Biochemist: The target is a DinB family protein from Paludibaculum, possibly just one domain of it: MTAKNTEKQAIAVILTNRLAESGEKLAALAREYPEGKFETVPAAGTRTFGDVLRHVAFWNLYLAETVRGKKADGSANELPKSQYGTKTLAIRGLTESTSDAVAALRDLNGGLDAEKAAQAQGIVEHICEHYGQLAVYARLAGVVPPASRS

The starting design is a 74-residue minibinder: SSSSLSPSEIAARDRRLIRLLRRELREAEASGDASLFLITFLRHELEEAQEALASGTDTGMTEEAVEKVVRNPL

Folding the sequences together gives this model.
């Protein structure tokens, strides 16, 4: 194992861990959010809680495909509500898509280049950005996010 | 029908998509506010569209879809 391959493996582990941790942090928040509010628009011009989860999950799958060198379909922007339309289904979409992206990164076996690293970091950033949005949704619904409890 | 595009019509559509992706990427890179997610999406899709034009194939991506990602409401 060369020193350069060891660095690529370390970067892949960091990004993979951040992706997994960020996805689980969001899933933990989502489990606390009231089912009855999942499909309610909390502020004009924003997604519902459920639509945010379907949106995040869609782009996790996009990352998994692009990291594997496959042609990813970016056209839908969100998982279909017809298939992921309940709280349970939307959370499953999030957790399964996170696991798929994590698996794709682990399977690279030192094949992480700068482009794939930037794509992976972009998706970690995307999850975290939407976590921040949904933490506010939760507080508006009277829920303190699990990760914010002392 | 709309499902039977000529090679020149496919190329014209690919060229329109490339122009859109280039414009949006320039704006995103210049703004200082664009997320890494958006920048990497635009770069990847531009490469895919350029390959599709070169091979005479349909990209599978639409201008509407790109605009949806770029305008992406919270």
């Amino acid at each position: 194992m060369t020193a350069k391959n060891t660095e690529k493996q370390a970067i892949a582990v960091i990004l993979t861990n951040r992706l997994a941790e960020s996805g689980e942090k969001l899933a933990a928040l989502a489990r606390e959010y009231p089912e009855g509010k999942f499909e309610t628009v909390p502020a004009a011009g924003t997604r519902t809680f459920g639509d945010v989860l379907r949106h995040v999950a869609f782009w996790n799958l996009y990352l998994a495909e692009t990291v594997r060198g496959k042609k990813a379909d970016g056209s839908a922007n969100e998982l279909p509500k017809s298939q992921y339309g309940t709280k349970t289904l939307a959370i499953r979409g999030l957790t399964e898509s996170t696991s798929d992206a994590v698996a794709a990164l682990r399977d690279l076996n030192g094949g992480l280049d700068a482009e794939k690293a930037a794509q992976a970091q972009g998706i970690v950033e995307h999850i975290c950005e939407h976590y921040g949005q949904l933490a506010v949704y939760a507080r508006l619904a009277g829920v303190v996010p699990p990760a914010s409890r002392s | 029908s709309s499902s039977s595009l000529s090679p020149s019509e496919i190329a014209a559509r690919d060229r329109r998509l490339i122009r859109l992706l280039r414009r949006e990427l320039r704006e995103a890179e210049a703004s200082g506010d664009a997320s890494l997610f958006l920048i990497t999406f635009l770069r990847h899709e531009l490469e895919e569209a350029q390959e599709a034009l070169a091979s005479g194939t349909d990209t599978g991506m639409t201008e509407e879809a790109v605009e949806k990602v770029v305008r992406n409401p919270l």

Where do they meet?

Structural biologist: The binder's second helix lies against a helical face of the target that includes W59, Y62 and the stretch from A118 to H126. Its third helix runs past the target loop around S75, and its tail reaches the target's R47. Every structure here, and every gain, loss or tie, is a computational estimate rather than a measurement.

Biochemist: Call the best design so far the template, with each substitution made in that binder. Is complex formation favoured or disfavoured by L74Q?

Structural biologist: Strongly disfavoured, by prediction. L74, the binder's final residue, makes a backbone-to-backbone hydrogen bond with the target's R47. The mutant has no reliable pose, so its contacts can't be read. Glutamine has the same backbone, which suggests that the leucine side chain contributes something too.

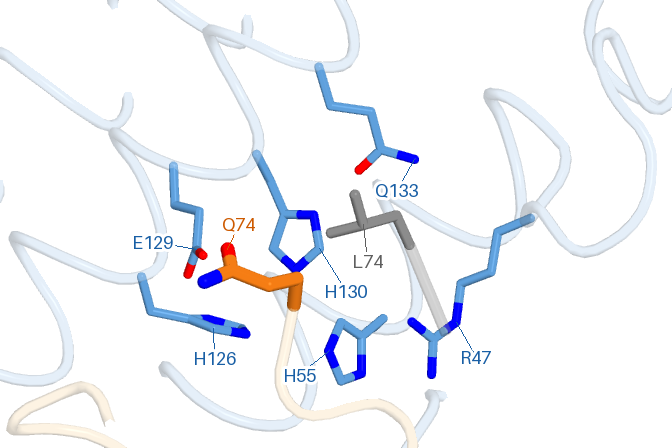
L74Q laid onto the earlier design's pose, with the old side chain in gray, the new one in orange, and target residues including R47, H130 and Q133 in blue. Throughout, dashed lines are the polar contacts of just the one model drawn; some don't hold up in repeat predictions, and the text doesn't count them.

Biochemist: Does the binder bind better with L36M?

Structural biologist: No, the prediction is much worse. L36, in the second helix, rests against the target's Q121, G122 and E125. Methionine keeps only E125, while the binder's T40 loses the target's A118 and its N72 loses a hydrogen bond to H55. Branched leucine may fill this spot in a way the flexible methionine cannot.

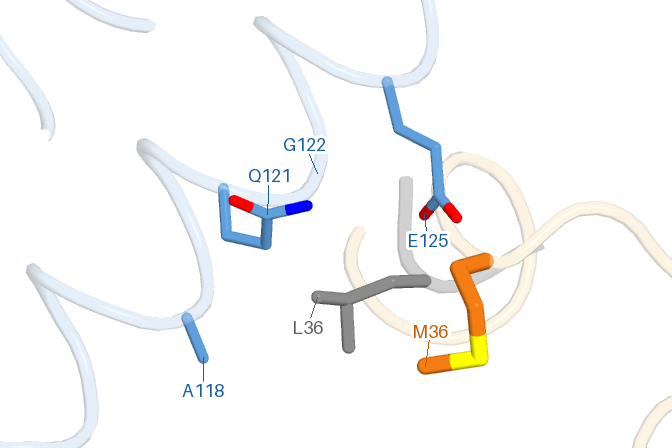
L36M beside the target's A118, Q121, G122 and E125.

Biochemist: Is L74V an improvement or a regression?

Structural biologist: A predicted regression. Valine keeps the backbone bond with the target's R47 and adds one from its backbone to Q133, so the contacts don't explain the drop. Perhaps the smaller side chain offers too little nonpolar surface.

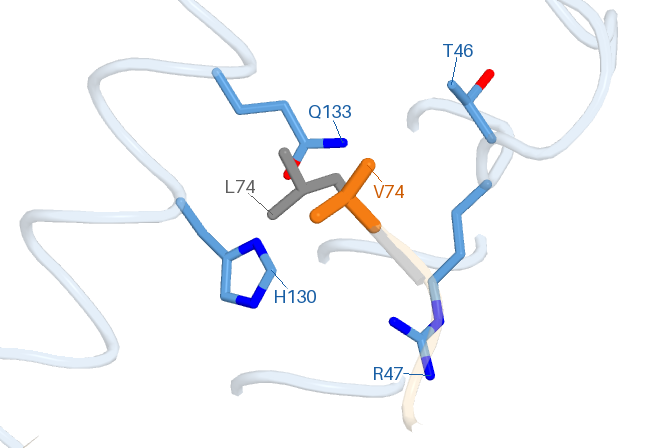
L74V with the target's T46, R47, H130 and Q133.

Biochemist: With E45D, would the complex be more or less stable?

Structural biologist: Far less stable, as modelled. E45, in the second helix, hydrogen-bonds to the target's Y62, and the mutant can't be placed with confidence. Aspartate keeps the charge but is one carbon shorter and less suited to a helix, so reach or helix stability could be the problem.

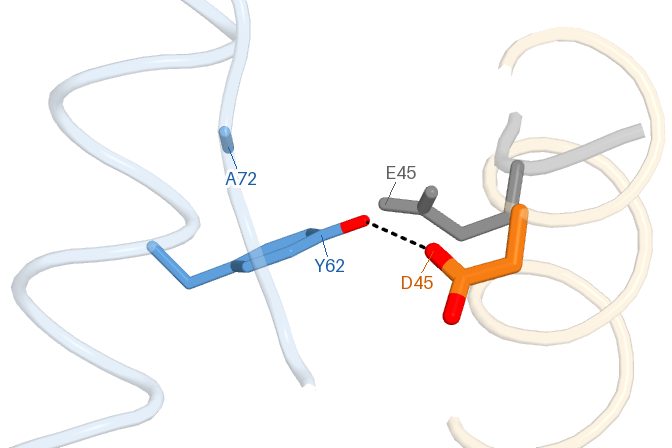
E45D near the target's Y62 and A72.

Biochemist: Does T40Q favour or disfavour the complex?

Structural biologist: It is predicted to disfavour it heavily. T40 sits in the second helix against the target's A118 and Q119, and glutamine touches only A118. The space between the helices probably suits a compact side chain better than a long polar one.

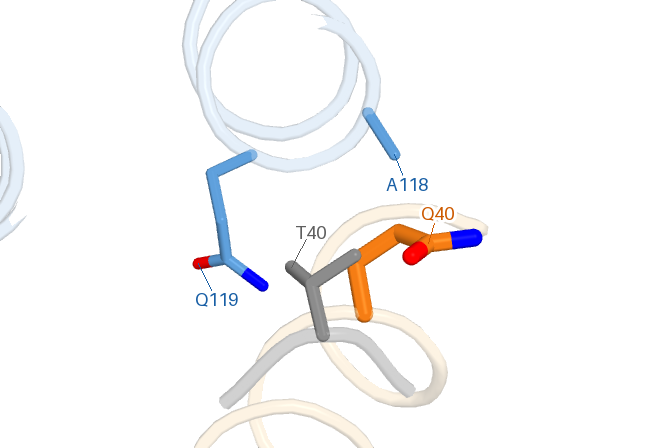
T40Q facing the target's A118 and Q119.

Biochemist: Is binding any better with V69I?

Structural biologist: Yes, predicted binding is better. V69, in the third helix, leans on the target's W59. Isoleucine keeps that contact and also reaches N77. Its extra carbon plausibly fills space beside the tryptophan while preserving the branched, nonpolar character. This mutant becomes the template.

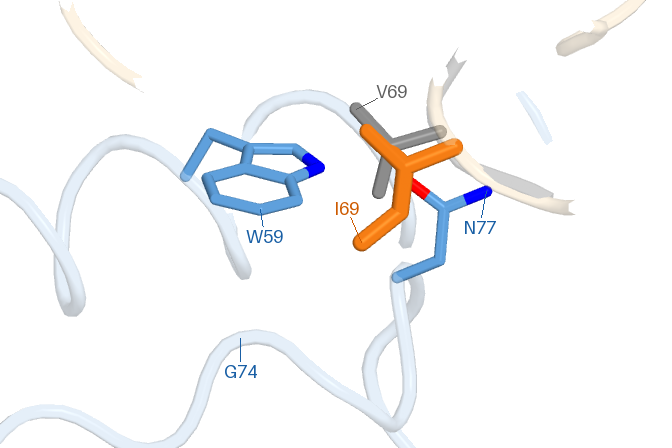
V69I with the target's W59, G74 and N77.

Biochemist: Is K68R a step forward or back from that template?

Structural biologist: A step forward in predicted binding. K68, also in the third helix, only grazes the target's A76 and N77, whereas arginine hydrogen-bonds to the backbone of S75. The charge is unchanged, so the gain likely comes from the guanidinium group's reach and hydrogen-bonding geometry. R68 joins I69 in the template.

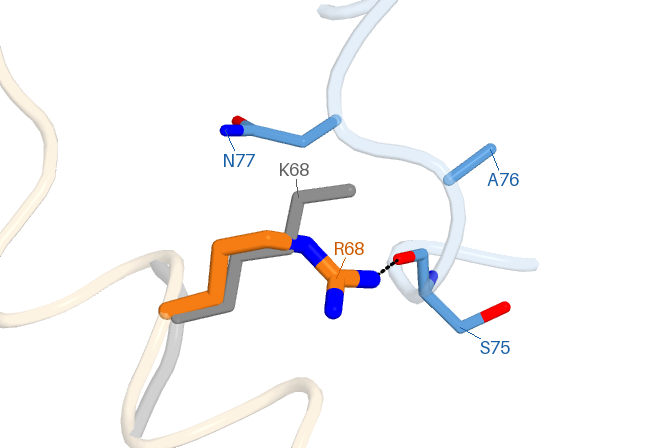
K68R alongside the target's S75, A76 and N77.

Biochemist: Would N72D make the complex more or less stable?

Structural biologist: About equally stable, by computation. In this template the tail residue N72 hydrogen-bonds to the target's R47, H55 and N77. Aspartate forms a salt bridge with R47 and keeps N77, but gives up H55. The gain and loss may cancel, and the template keeps asparagine.

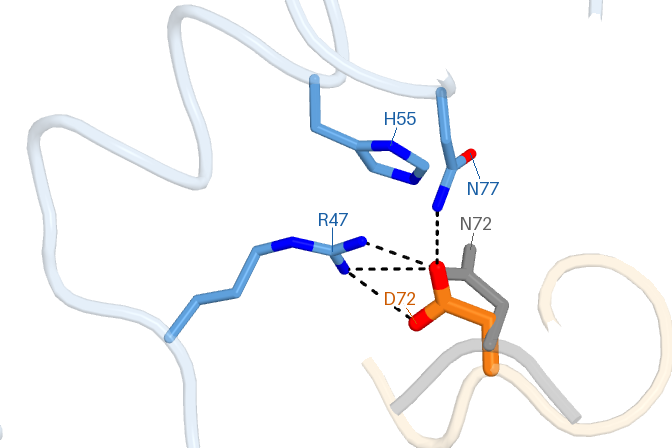
N72D among the target's R47, H55 and N77.

Biochemist: Is complex formation favoured by H44Q?

Structural biologist: No, it is predicted to be disfavoured. H44, in the second helix, here lies against the target's T66. Glutamine contacts Y62 and T66 and hydrogen-bonds to both, as well as to Q119. The binder's E48 and L74 also pick up the target's K71 and Q133, respectively. However, the binder's F41 comes away from Y62, and its N72 loses the bond to N77. The new hydrogen bonds may not repay the lost aromatic packing.

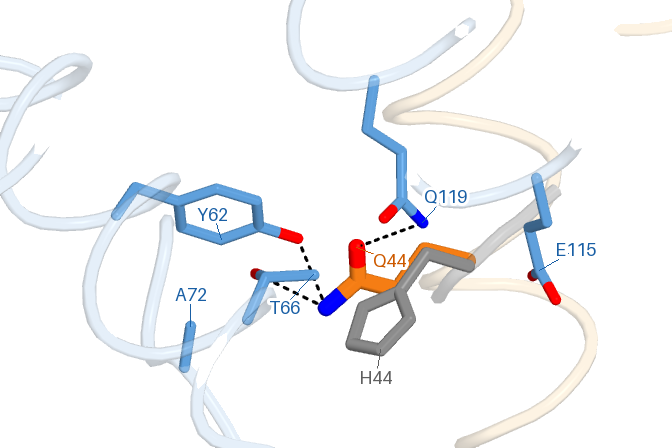
H44Q with target residues including Y62, T66 and Q119.

Biochemist: Does L74W make the binder bind better?

Structural biologist: Yes, better in the model. Tryptophan keeps leucine's backbone bond with the target's R47, settles against E129, H130 and Q133, and adds a backbone bond to Q133. The binder's N72 trades its bonds to R47, H55 and N77 for one from its backbone to R47. Valine also bonded to Q133, so the broad ring's packing is the likelier source of the gain. W74 is carried forward.

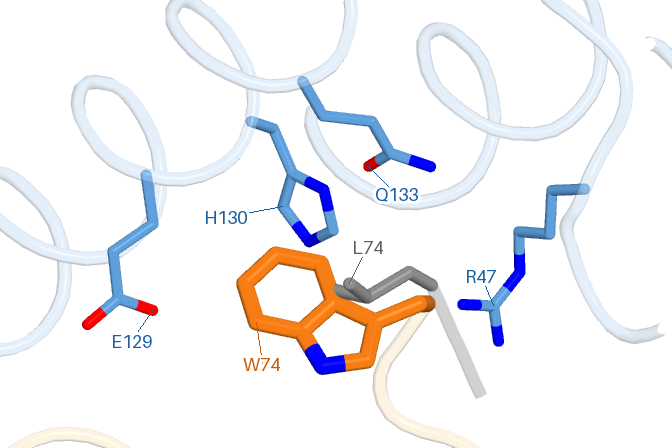
L74W with the target's R47, E129, H130 and Q133.

Biochemist: In terms of binding, is A65Q an improvement or a regression?

Structural biologist: A large predicted regression. A65, in the third helix, touches the target's S75, and so does glutamine, so the contacts give no explanation. One possibility is that only a small residue lets this helix sit comfortably against the loop.

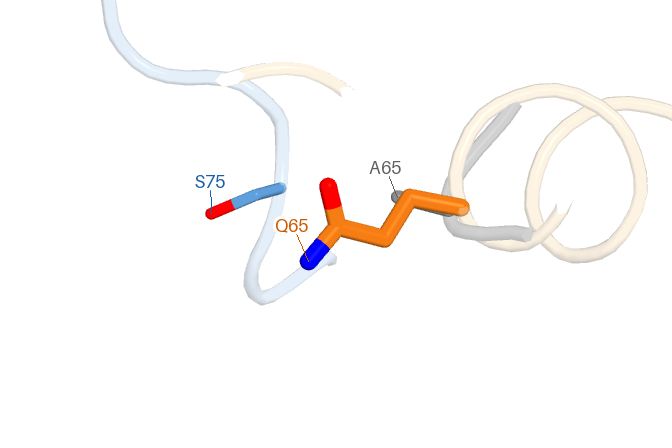
A65Q next to the target's S75.

Biochemist: If H44L went in, would the complex be more or less stable?

Structural biologist: The expectation is much less stable. In the current template H44 nestles against the target's Y62 and T66, and with leucine no dependable pose emerges. Taken with the glutamine result, this suggests that histidine's flat, polar ring fits in a way that neither polarity nor hydrophobicity alone reproduces.

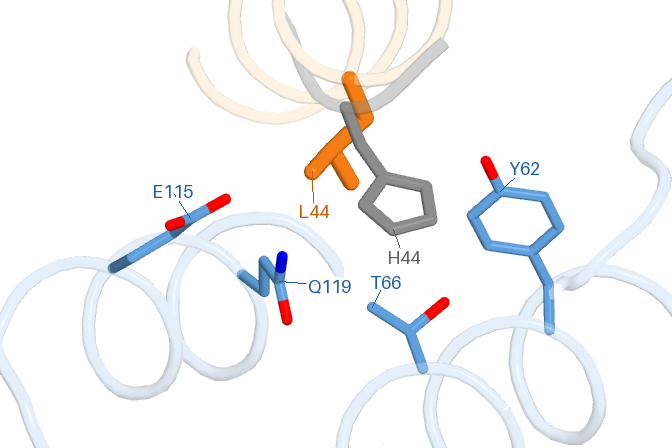
H44L near the target's Y62, T66, E115 and Q119.

Biochemist: Does L36S favour or disfavour complex formation?

Structural biologist: It disfavours it, according to the prediction. Leucine's packing against the target's Q121, G122 and E125 gives way to hydrogen bonds with Q121 and E125, and the backbones of the binder's S36 and F37 bond to E125 too. Such groups can bond to water just as well, so they may be poor compensation. As methionine also lost ground, leucine's shape seems to matter along with its hydrophobicity.

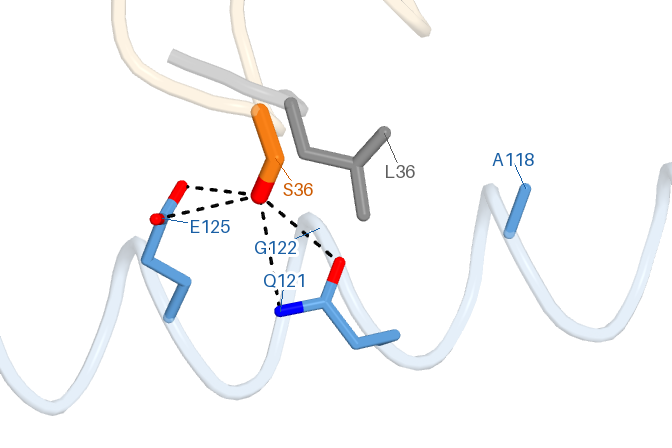
L36S beside the target's A118, Q121, G122 and E125.

Biochemist: Does the binder hold the target better with E48W?

Structural biologist: No, predicted binding is about the same. E48, in the second helix, forms a salt bridge with the target's K71, and tryptophan lies against that lysine instead. Lysine offers both a charged tip and a hydrocarbon stem, so either partner may serve. The template keeps glutamate.

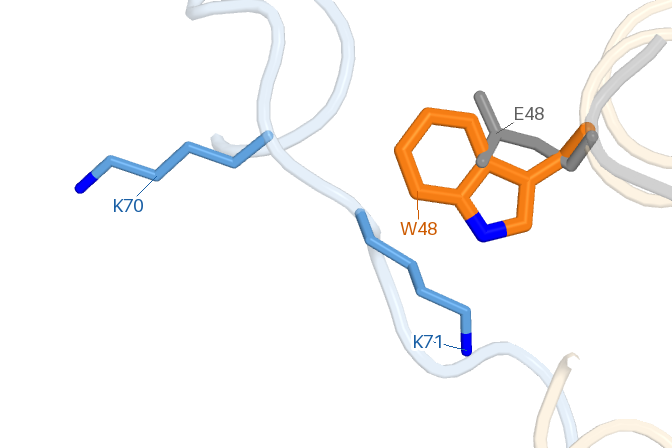
E48W by the target's K70 and K71.

Biochemist: On the template that now carries W74, is H44Q an improvement or a regression?

Structural biologist: A regression in the prediction. Glutamine keeps histidine's contacts with the target's Y62 and T66 and adds hydrogen bonds to them and to Q119. Yet the binder's F41 again parts from Y62. Seeing that loss in both backgrounds supports the idea that H44 helps preserve the aromatic packing around this tyrosine.

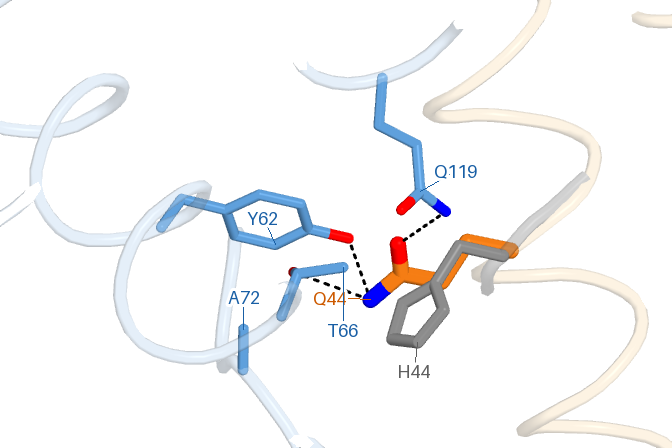
H44Q with the target's Y62, T66, A72 and Q119.

Biochemist: And would N72D leave this template's complex more or less stable?

Structural biologist: The computed stability is about equal. N72 now holds the target's R47 through its backbone. Aspartate replaces that with a salt bridge to R47 and a hydrogen bond to N77, while the binder's P73 loses its backbone bond to R47. It looks like another even exchange, and asparagine stays.

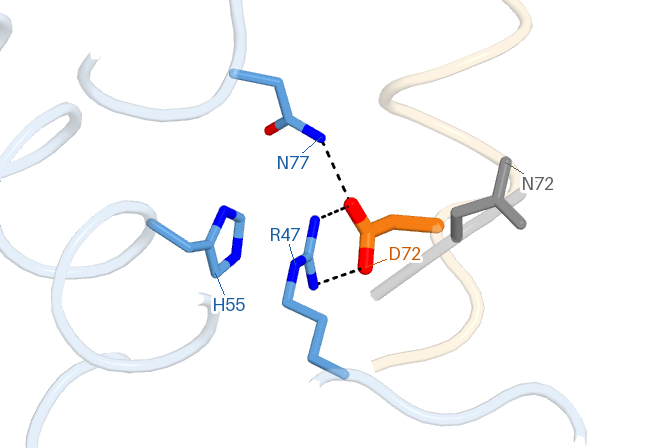
N72D with the target's R47, H55 and N77.

Biochemist: Is the complex favoured or disfavoured by P73N?

Structural biologist: Disfavoured, as modelled. In the tail, P73's backbone hydrogen-bonds to the target's R47, whereas asparagine's bonds to H130. The binder's N72 also loses its backbone bond to R47, and W74 slips off H130. Proline's rigidity probably holds the tail in a shape that serves both neighbours.

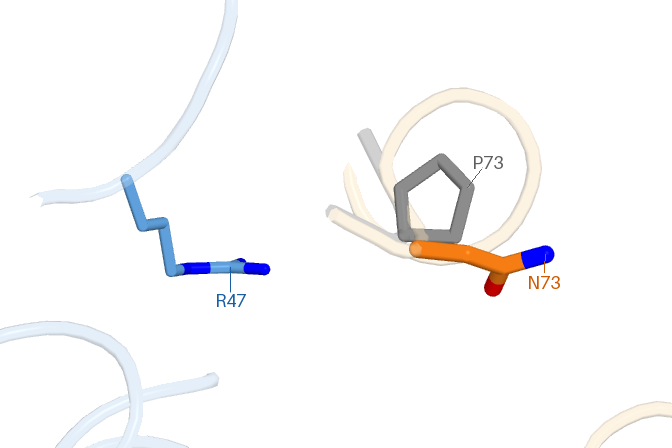
P73N near the target's R47.

Biochemist: Which design comes out best overall?

Structural biologist: The K68R/V69I/L74W mutant, which has a confidently modelled interface and is predicted to bind far better than the start: SSSSLSPSEIAARDRRLIRLLRRELREAEASGDASLFLITFLRHELEEAQEALASGTDTGMTEEAVERIVRNPW

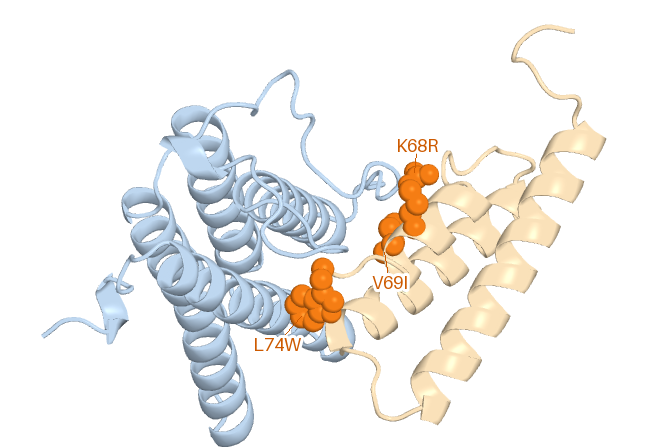
The whole final complex, with the target in pale blue, the binder in pale orange, and the side chains that differ from the start as orange spheres.

Biochemist: So what does this target want from a binder?

Structural biologist: Along the binder's second helix, the predictions favour close shape matching: leucine at 36 over the target's G122, a compact threonine at 40, histidine at 44, and a full-length glutamate at 45 to reach Y62. The binder's F37 and F41 supply aromatic packing around the target's W59, though neither was varied.

In the third helix, they favour a small residue at 65, arginine at 68 to reach the target's S75 backbone, and isoleucine at 69 against W59 and N77. In the tail, they favour proline at 73, backbone bonds to the target's R47, and a large aromatic at 74 against E129, H130 and Q133. There is some latitude at binder positions 48, glutamate or tryptophan, and 72, asparagine or aspartate.

They argue against long polar side chains at 40 and 65, a shorter acid at 45, and glutamine or valine at 74. They also warn against seemingly mild swaps such as L36M, and against giving up well-fitted packing for extra hydrogen bonds.